The target is a thioredoxin-like fold domain-containing protein from Pseudomonadota: MYAEKMNDKTMKLTLIGTGEPLLRLQKRLGCAATELGVTLQLDIEKDPGAVGLRYEQTPAVLAQGRCIVIGLPRTEEIVALLHALPETKAGAQE

The starting antibody Fv, numbered sequentially along each chain, is: VH: EVQLVESGGGLVQPGGSLRLSCAASGFTLSRYLMHWVRQAPGKGLEWVGLIVASKGLTIYDPKFQDRATISADNSKNTAYLQMNSLRAEDTAVYYCARSENGVLDYWGQGTLVTVSS VL: DIQMTQSPSSLSASVGDRVTITCRASRDIYNFLNWYQQKPGKAPKVLIYYTDNLEEGVPSRFSGSGSGTDYTLTISSLQPEDFATYYCLQFLKFPYTFGQGTKVEIK

All structures and binding effects described here come from computer prediction, and none has been measured in a laboratory.

What does asparagine in place of heavy-chain Leu33 do to binding? It strengthens predicted binding. The leucine, in CDR-H1, rests against Ala80 and Ala84 on a target helix. Asparagine instead hydrogen-bonds to the target's Ala80 backbone and His83, which suggests that this spot rewards polar bonds over hydrophobic contact alone. The candidate becomes the incumbent, the design on which new mutations are made.

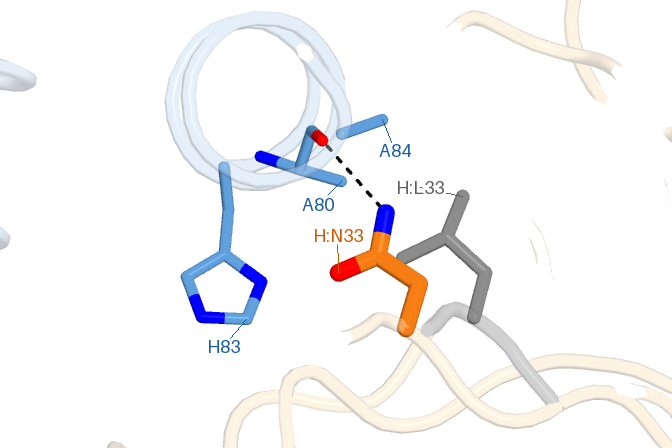
Asparagine (orange) in place of heavy-chain Leu33 (gray), with target Ala80, His83 and Ala84 (blue). Here and below, any dashes link polar atoms that lie close in one sampled model; some don't hold up in repeat predictions, and the text doesn't count them.

Is binding damaged by glycine in place of heavy-chain Thr28, glutamate in place of light-chain Tyr30 and tryptophan in place of light-chain Phe32? It is; predicted binding suffers badly. Thr28 has no lasting target contact, but in CDR-L1, Tyr30 lies against target Gln57 and Ile70, and Phe32 covers target Cys67, Ile68 and Ile70. Disturbing this aromatic pair is a plausible cause, though the candidate cannot be placed reliably on the target.

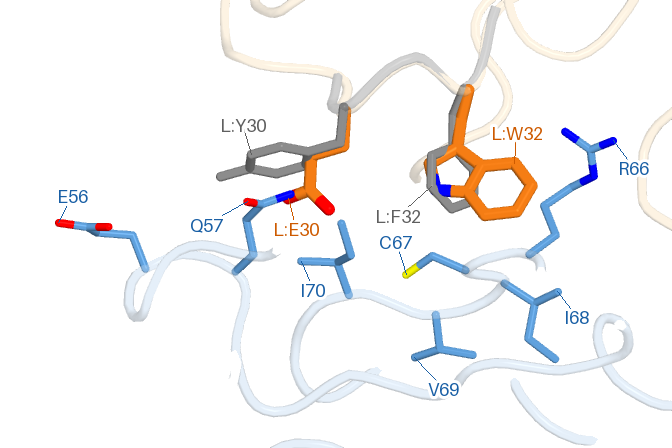
Glutamate and tryptophan in place of light-chain Tyr30 and Phe32, overlaid on the incumbent's pose near target Gln57, Cys67, Ile68 and Ile70.

Is it bad news to put tryptophan in place of heavy-chain Glu100, with methionine and leucine in place of light-chain Lys93 and Phe94? Yes, modelled binding falls sharply. In the incumbent, Glu100 of CDR-H3 meets target Pro86, Phe94 of CDR-L3 meets target Glu77 and Leu81, and Lys93 has no steady partner. Leucine may fill the ring's space poorly, but the new complex is too uncertain to tell.

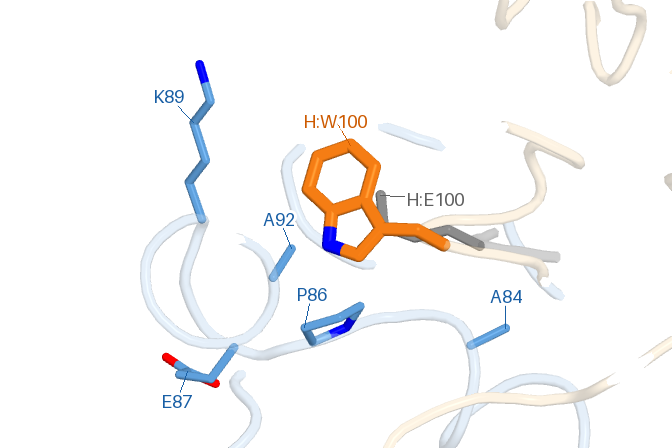
Tryptophan in place of heavy-chain Glu100, with target Ala84, Pro86 and Glu87.

Should we expect to keep, gain or lose binding with tyrosine and phenylalanine in place of heavy-chain Thr28 and Gly102, plus lysine in place of light-chain Phe94? The prediction is a large loss. Of the original residues, only Phe94 consistently touches the target, and a charge may be unwelcome beside target Leu81. With combined mutations and no dependable structure, that remains a guess.

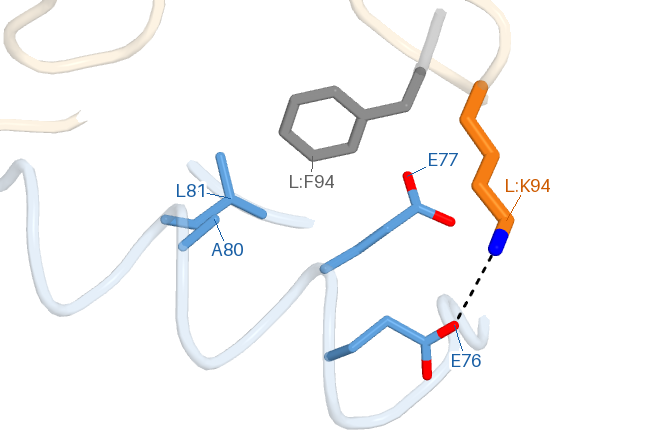
Lysine in place of light-chain Phe94, with target Glu76, Glu77, Ala80 and Leu81.

How does arginine in place of heavy-chain Ser30, with leucines in place of light-chain Tyr30 and Phe94, stack up against the incumbent? Far behind in predicted binding. Ser30 bonds to target His83 through its backbone, which arginine could in principle also do. Suspicion therefore falls on the lost aromatic rings, although the candidate's own contacts are unresolved.

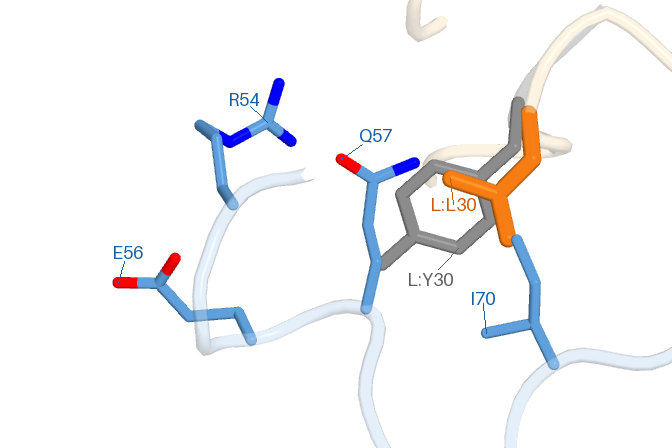
Leucine in place of light-chain Tyr30, overlaid on the incumbent's pose near target Gln57 and Ile70.

Are asparagine, valine and arginine tolerated in place of heavy-chain Arg31, Asn33 and Asn101? No, much of the computed affinity is lost. Arg31 only grazes target His83 and Glu87, while Asn101 bonds backbone to backbone with target Ala84 and leans on Pro86. No convincing complex emerges, but valine cannot supply the side-chain hydrogen bonds of Asn33, which may contribute.

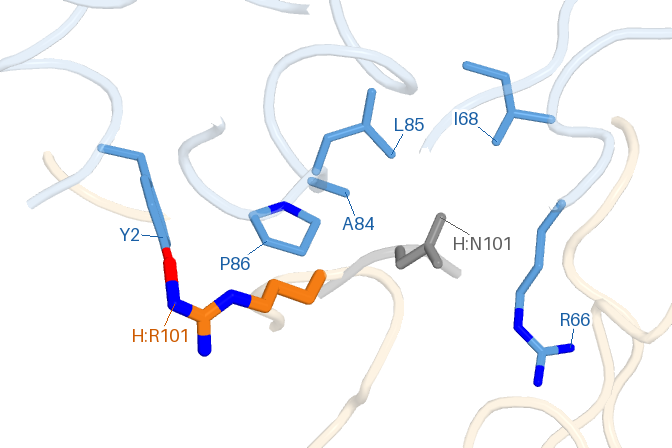
Arginine in place of heavy-chain Asn101, with target Arg66, Ala84, Leu85 and Pro86.

What happens with glutamine in place of light-chain Asp28 and aspartate in place of light-chain Tyr50? Predicted binding weakens greatly. Asp28 forms a salt bridge with target Arg54, and Tyr50, in CDR-L2, lies against target Arg66. Neutral glutamine cannot keep that bridge, and aspartate lacks the ring's broad surface. Either loss could matter, and the binding geometry is left in doubt.

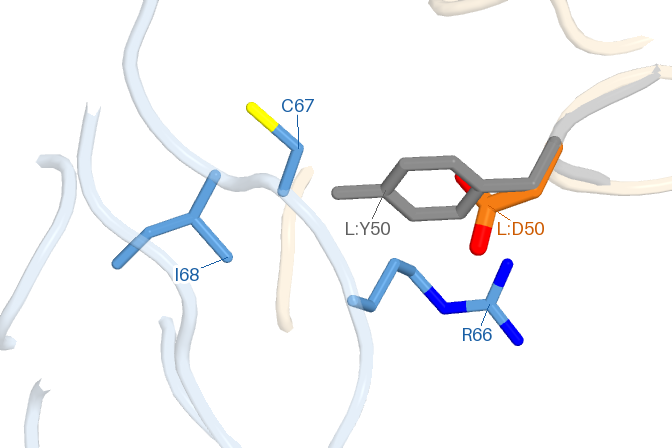
Aspartate in place of light-chain Tyr50, overlaid on the incumbent's pose near target Arg66, Cys67 and Ile68.

Does it hurt to put methionine and tryptophan in place of heavy-chain Leu50 and Leu57, and tryptophan in place of light-chain Phe32? It does; modelled binding suffers severely. In CDR-H2, Leu50 brushes target Ala80 and Leu57 sits on target Glu76 and Val79, while Phe32 covers the target strand around Ile68. The bulkier tryptophans may crowd these sites, though there is no trustworthy pose to check.

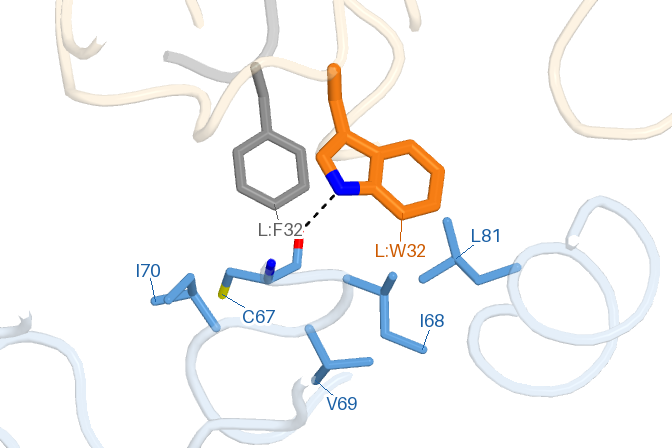
Tryptophan in place of light-chain Phe32, with target Cys67, Ile68, Ile70 and Leu81.

Are threonine in place of heavy-chain Ser30 and phenylalanine in place of heavy-chain Gly102 bad news? No, very good news: predicted binding rises sharply, and both mutations join the incumbent. Thr30 keeps the backbone bond to target His83. Where glycine had no steady contact, Phe102 reaches target Ile68, Leu81, Ala84 and Leu85, while heavy-chain Glu100 loosens its hold on target Pro86.

Covering that hydrophobic patch probably explains the gain, although neither mutation is tested alone. Phe102 also appeared in the poorly performing candidate with heavy-chain Tyr28 and light-chain Lys94, so its companions there may have masked a benefit.

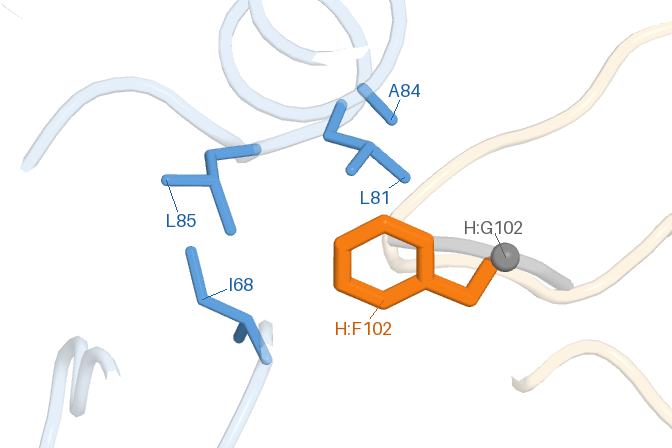
Phenylalanine in place of heavy-chain Gly102, with target Ile68, Leu81, Ala84 and Leu85.

Will serine in place of heavy-chain Asn33 and asparagine in place of light-chain Phe94 keep, gain or lose binding? They are expected to lose a great deal. Serine may be too short to bridge target Ala80 and His83, and asparagine offers little hydrophobic surface to target Leu81. Both explanations rest on the old contacts, since the new arrangement is uncertain.

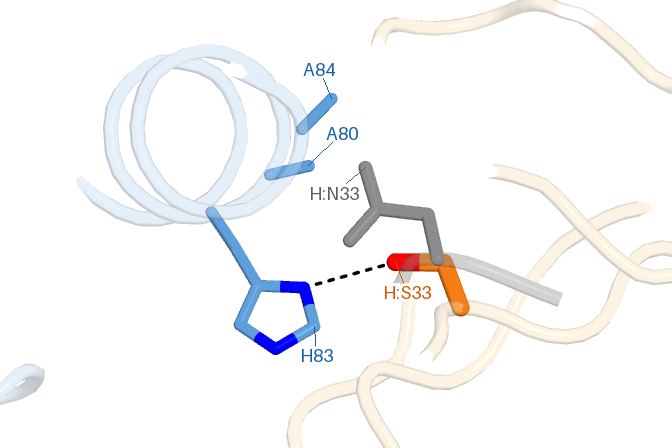
Serine in place of heavy-chain Asn33, with target Ala80, His83 and Ala84.

How does isoleucine in place of heavy-chain Leu29 compare with the incumbent? Roughly level in predicted binding. Neither side chain steadily engages the target from this CDR-H1 position, which fits the neutral result. Leucine stays.

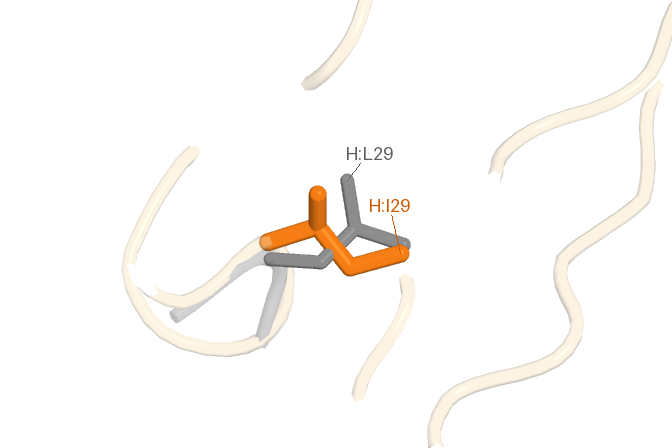
Isoleucine in place of heavy-chain Leu29, with no target residue near enough to show.

Is lysine in place of light-chain Tyr30 tolerated? No, predicted affinity drops steeply, and here a single mutation is responsible. The ring that lay against target Gln57 and Ile70 is gone, and the antibody no longer settles into a reliable pose. Candidates carrying glutamate or leucine here also fared badly, albeit with other mutations, so the position seems to need tyrosine's flat aromatic surface.

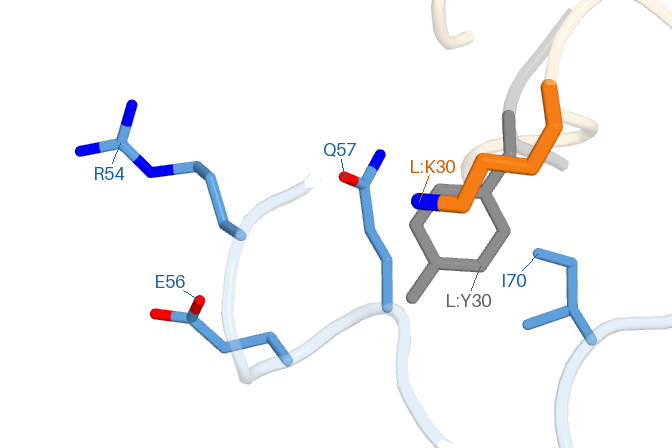
Lysine in place of light-chain Tyr30, with target Arg54, Glu56, Gln57 and Ile70.

What do aspartate, tyrosine and glutamine in place of heavy-chain Ser99, Glu100 and Asn101 do to binding? They strengthen it in the prediction, making this candidate the incumbent. Asp99 just reaches target Ala84, where serine had no stable contact. Tyr100 skims target Ala84 and Pro86 as glutamate did, and Gln101 preserves the backbone bond to Ala84 and the packing against Pro86. Such similar contacts do not explain the gain.

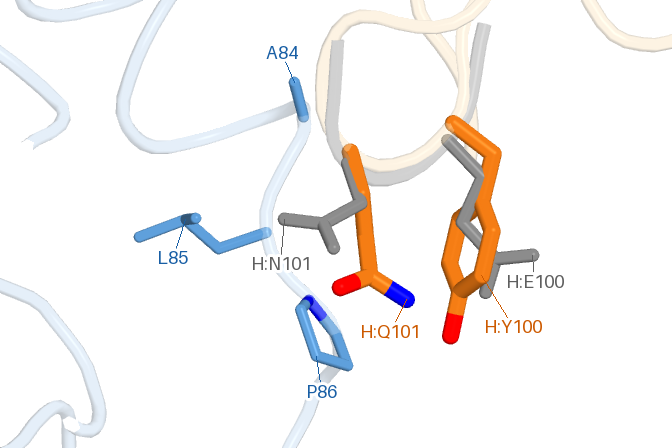
Tyrosine and glutamine in place of heavy-chain Glu100 and Asn101, with target Ala84, Leu85 and Pro86.

Does aspartate in place of heavy-chain Ser54 damage binding? It doesn't; computed binding is stable. A glancing CDR-H2 contact with target His83 becomes a hydrogen bond, but the cost of drawing a charged group away from water may cancel the benefit. The incumbent keeps serine.

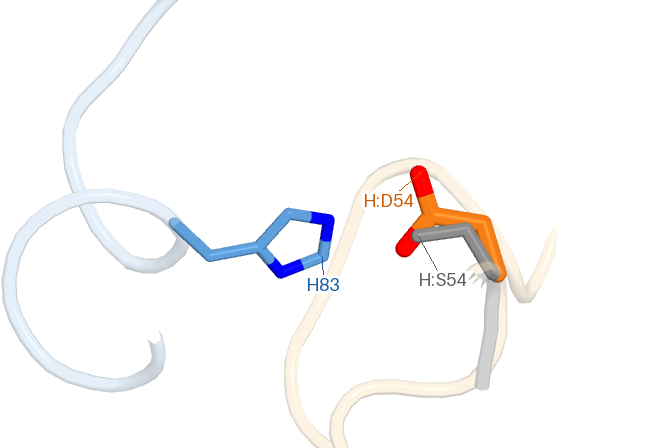
Aspartate in place of heavy-chain Ser54, with target His83.

Do alanine in place of heavy-chain Val52 and isoleucine in place of heavy-chain Leu57 spell trouble? No, the prediction is neutral, and neither is carried forward. Ala52 retains target His83 but gives up Ala80, Ile57 keeps leucine's contacts with target Glu76 and Val79, and heavy-chain Ile59 picks up Glu76. These small shifts may balance out.

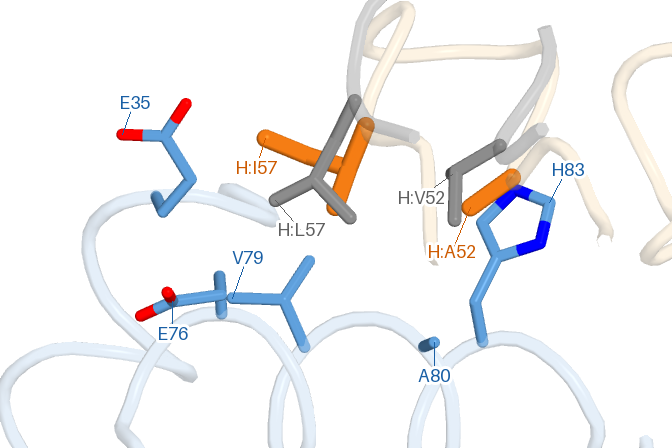
Alanine and isoleucine in place of heavy-chain Val52 and Leu57, with target Glu76, Val79, Ala80 and His83.

Is glutamine in place of heavy-chain Asn33 likely to keep, gain or lose binding? It is predicted to lose heavily. Glutamine still bonds to the target's Ala80 backbone and presses against Ala80 and His83, but the hydrogen bond to His83 disappears. Heavy-chain Thr30 also loses its bond to that histidine, and light-chain Phe94 slips off target Leu81. One extra methylene appears to push the neighboring contacts out of alignment.

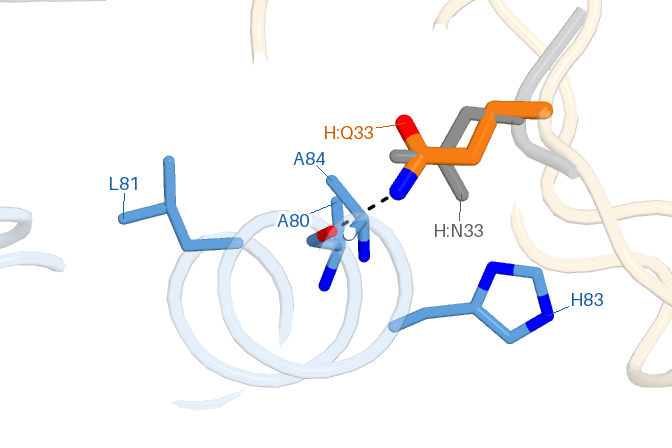
Glutamine in place of heavy-chain Asn33, with target Ala80, Leu81, His83 and Ala84.

The best design overall is the last incumbent, far ahead of the start in predicted binding and with a confidently modelled interface. Its new residues are heavy-chain Thr30, Asn33, Asp99, Tyr100, Gln101 and Phe102, and its light chain is unchanged: VH: EVQLVESGGGLVQPGGSLRLSCAASGFTLTRYNMHWVRQAPGKGLEWVGLIVASKGLTIYDPKFQDRATISADNSKNTAYLQMNSLRAEDTAVYYCARDYQFVLDYWGQGTLVTVSS VL: DIQMTQSPSSLSASVGDRVTITCRASRDIYNFLNWYQQKPGKAPKVLIYYTDNLEEGVPSRFSGSGSGTDYTLTISSLQPEDFATYYCLQFLKFPYTFGQGTKVEIK

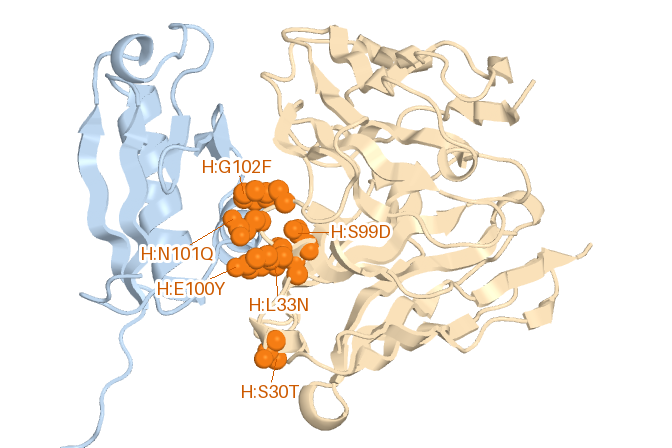
The final complex, with the target pale blue, the antibody pale orange and the mutated side chains as orange spheres.

Against this target, the predictions favor precise polar bonds alongside broad hydrophobic cover. On the heavy chain, that means Asn33 for target Ala80 and His83, and probably a large hydrophobic side chain such as Phe102 for the patch around target Ile68 and Leu81. Heavy-chain positions 30 and 101 supply backbone bonds, and Asp99, Tyr100 and Gln101 are favored as a set. Positions 29, 52, 54 and 57 on that chain accept the modest changes tried.

On the light chain, the predictions favor keeping Tyr30 against target Gln57 and Ile70. Combined mutations also point, less directly, to keeping the aromatic Phe32, Tyr50 and Phe94, and the acidic Asp28 opposite target Arg54. They argue against lengthening heavy-chain Asn33, removing its hydrogen-bonding ability, or trading the light-chain rings for charged, smaller or bulkier side chains.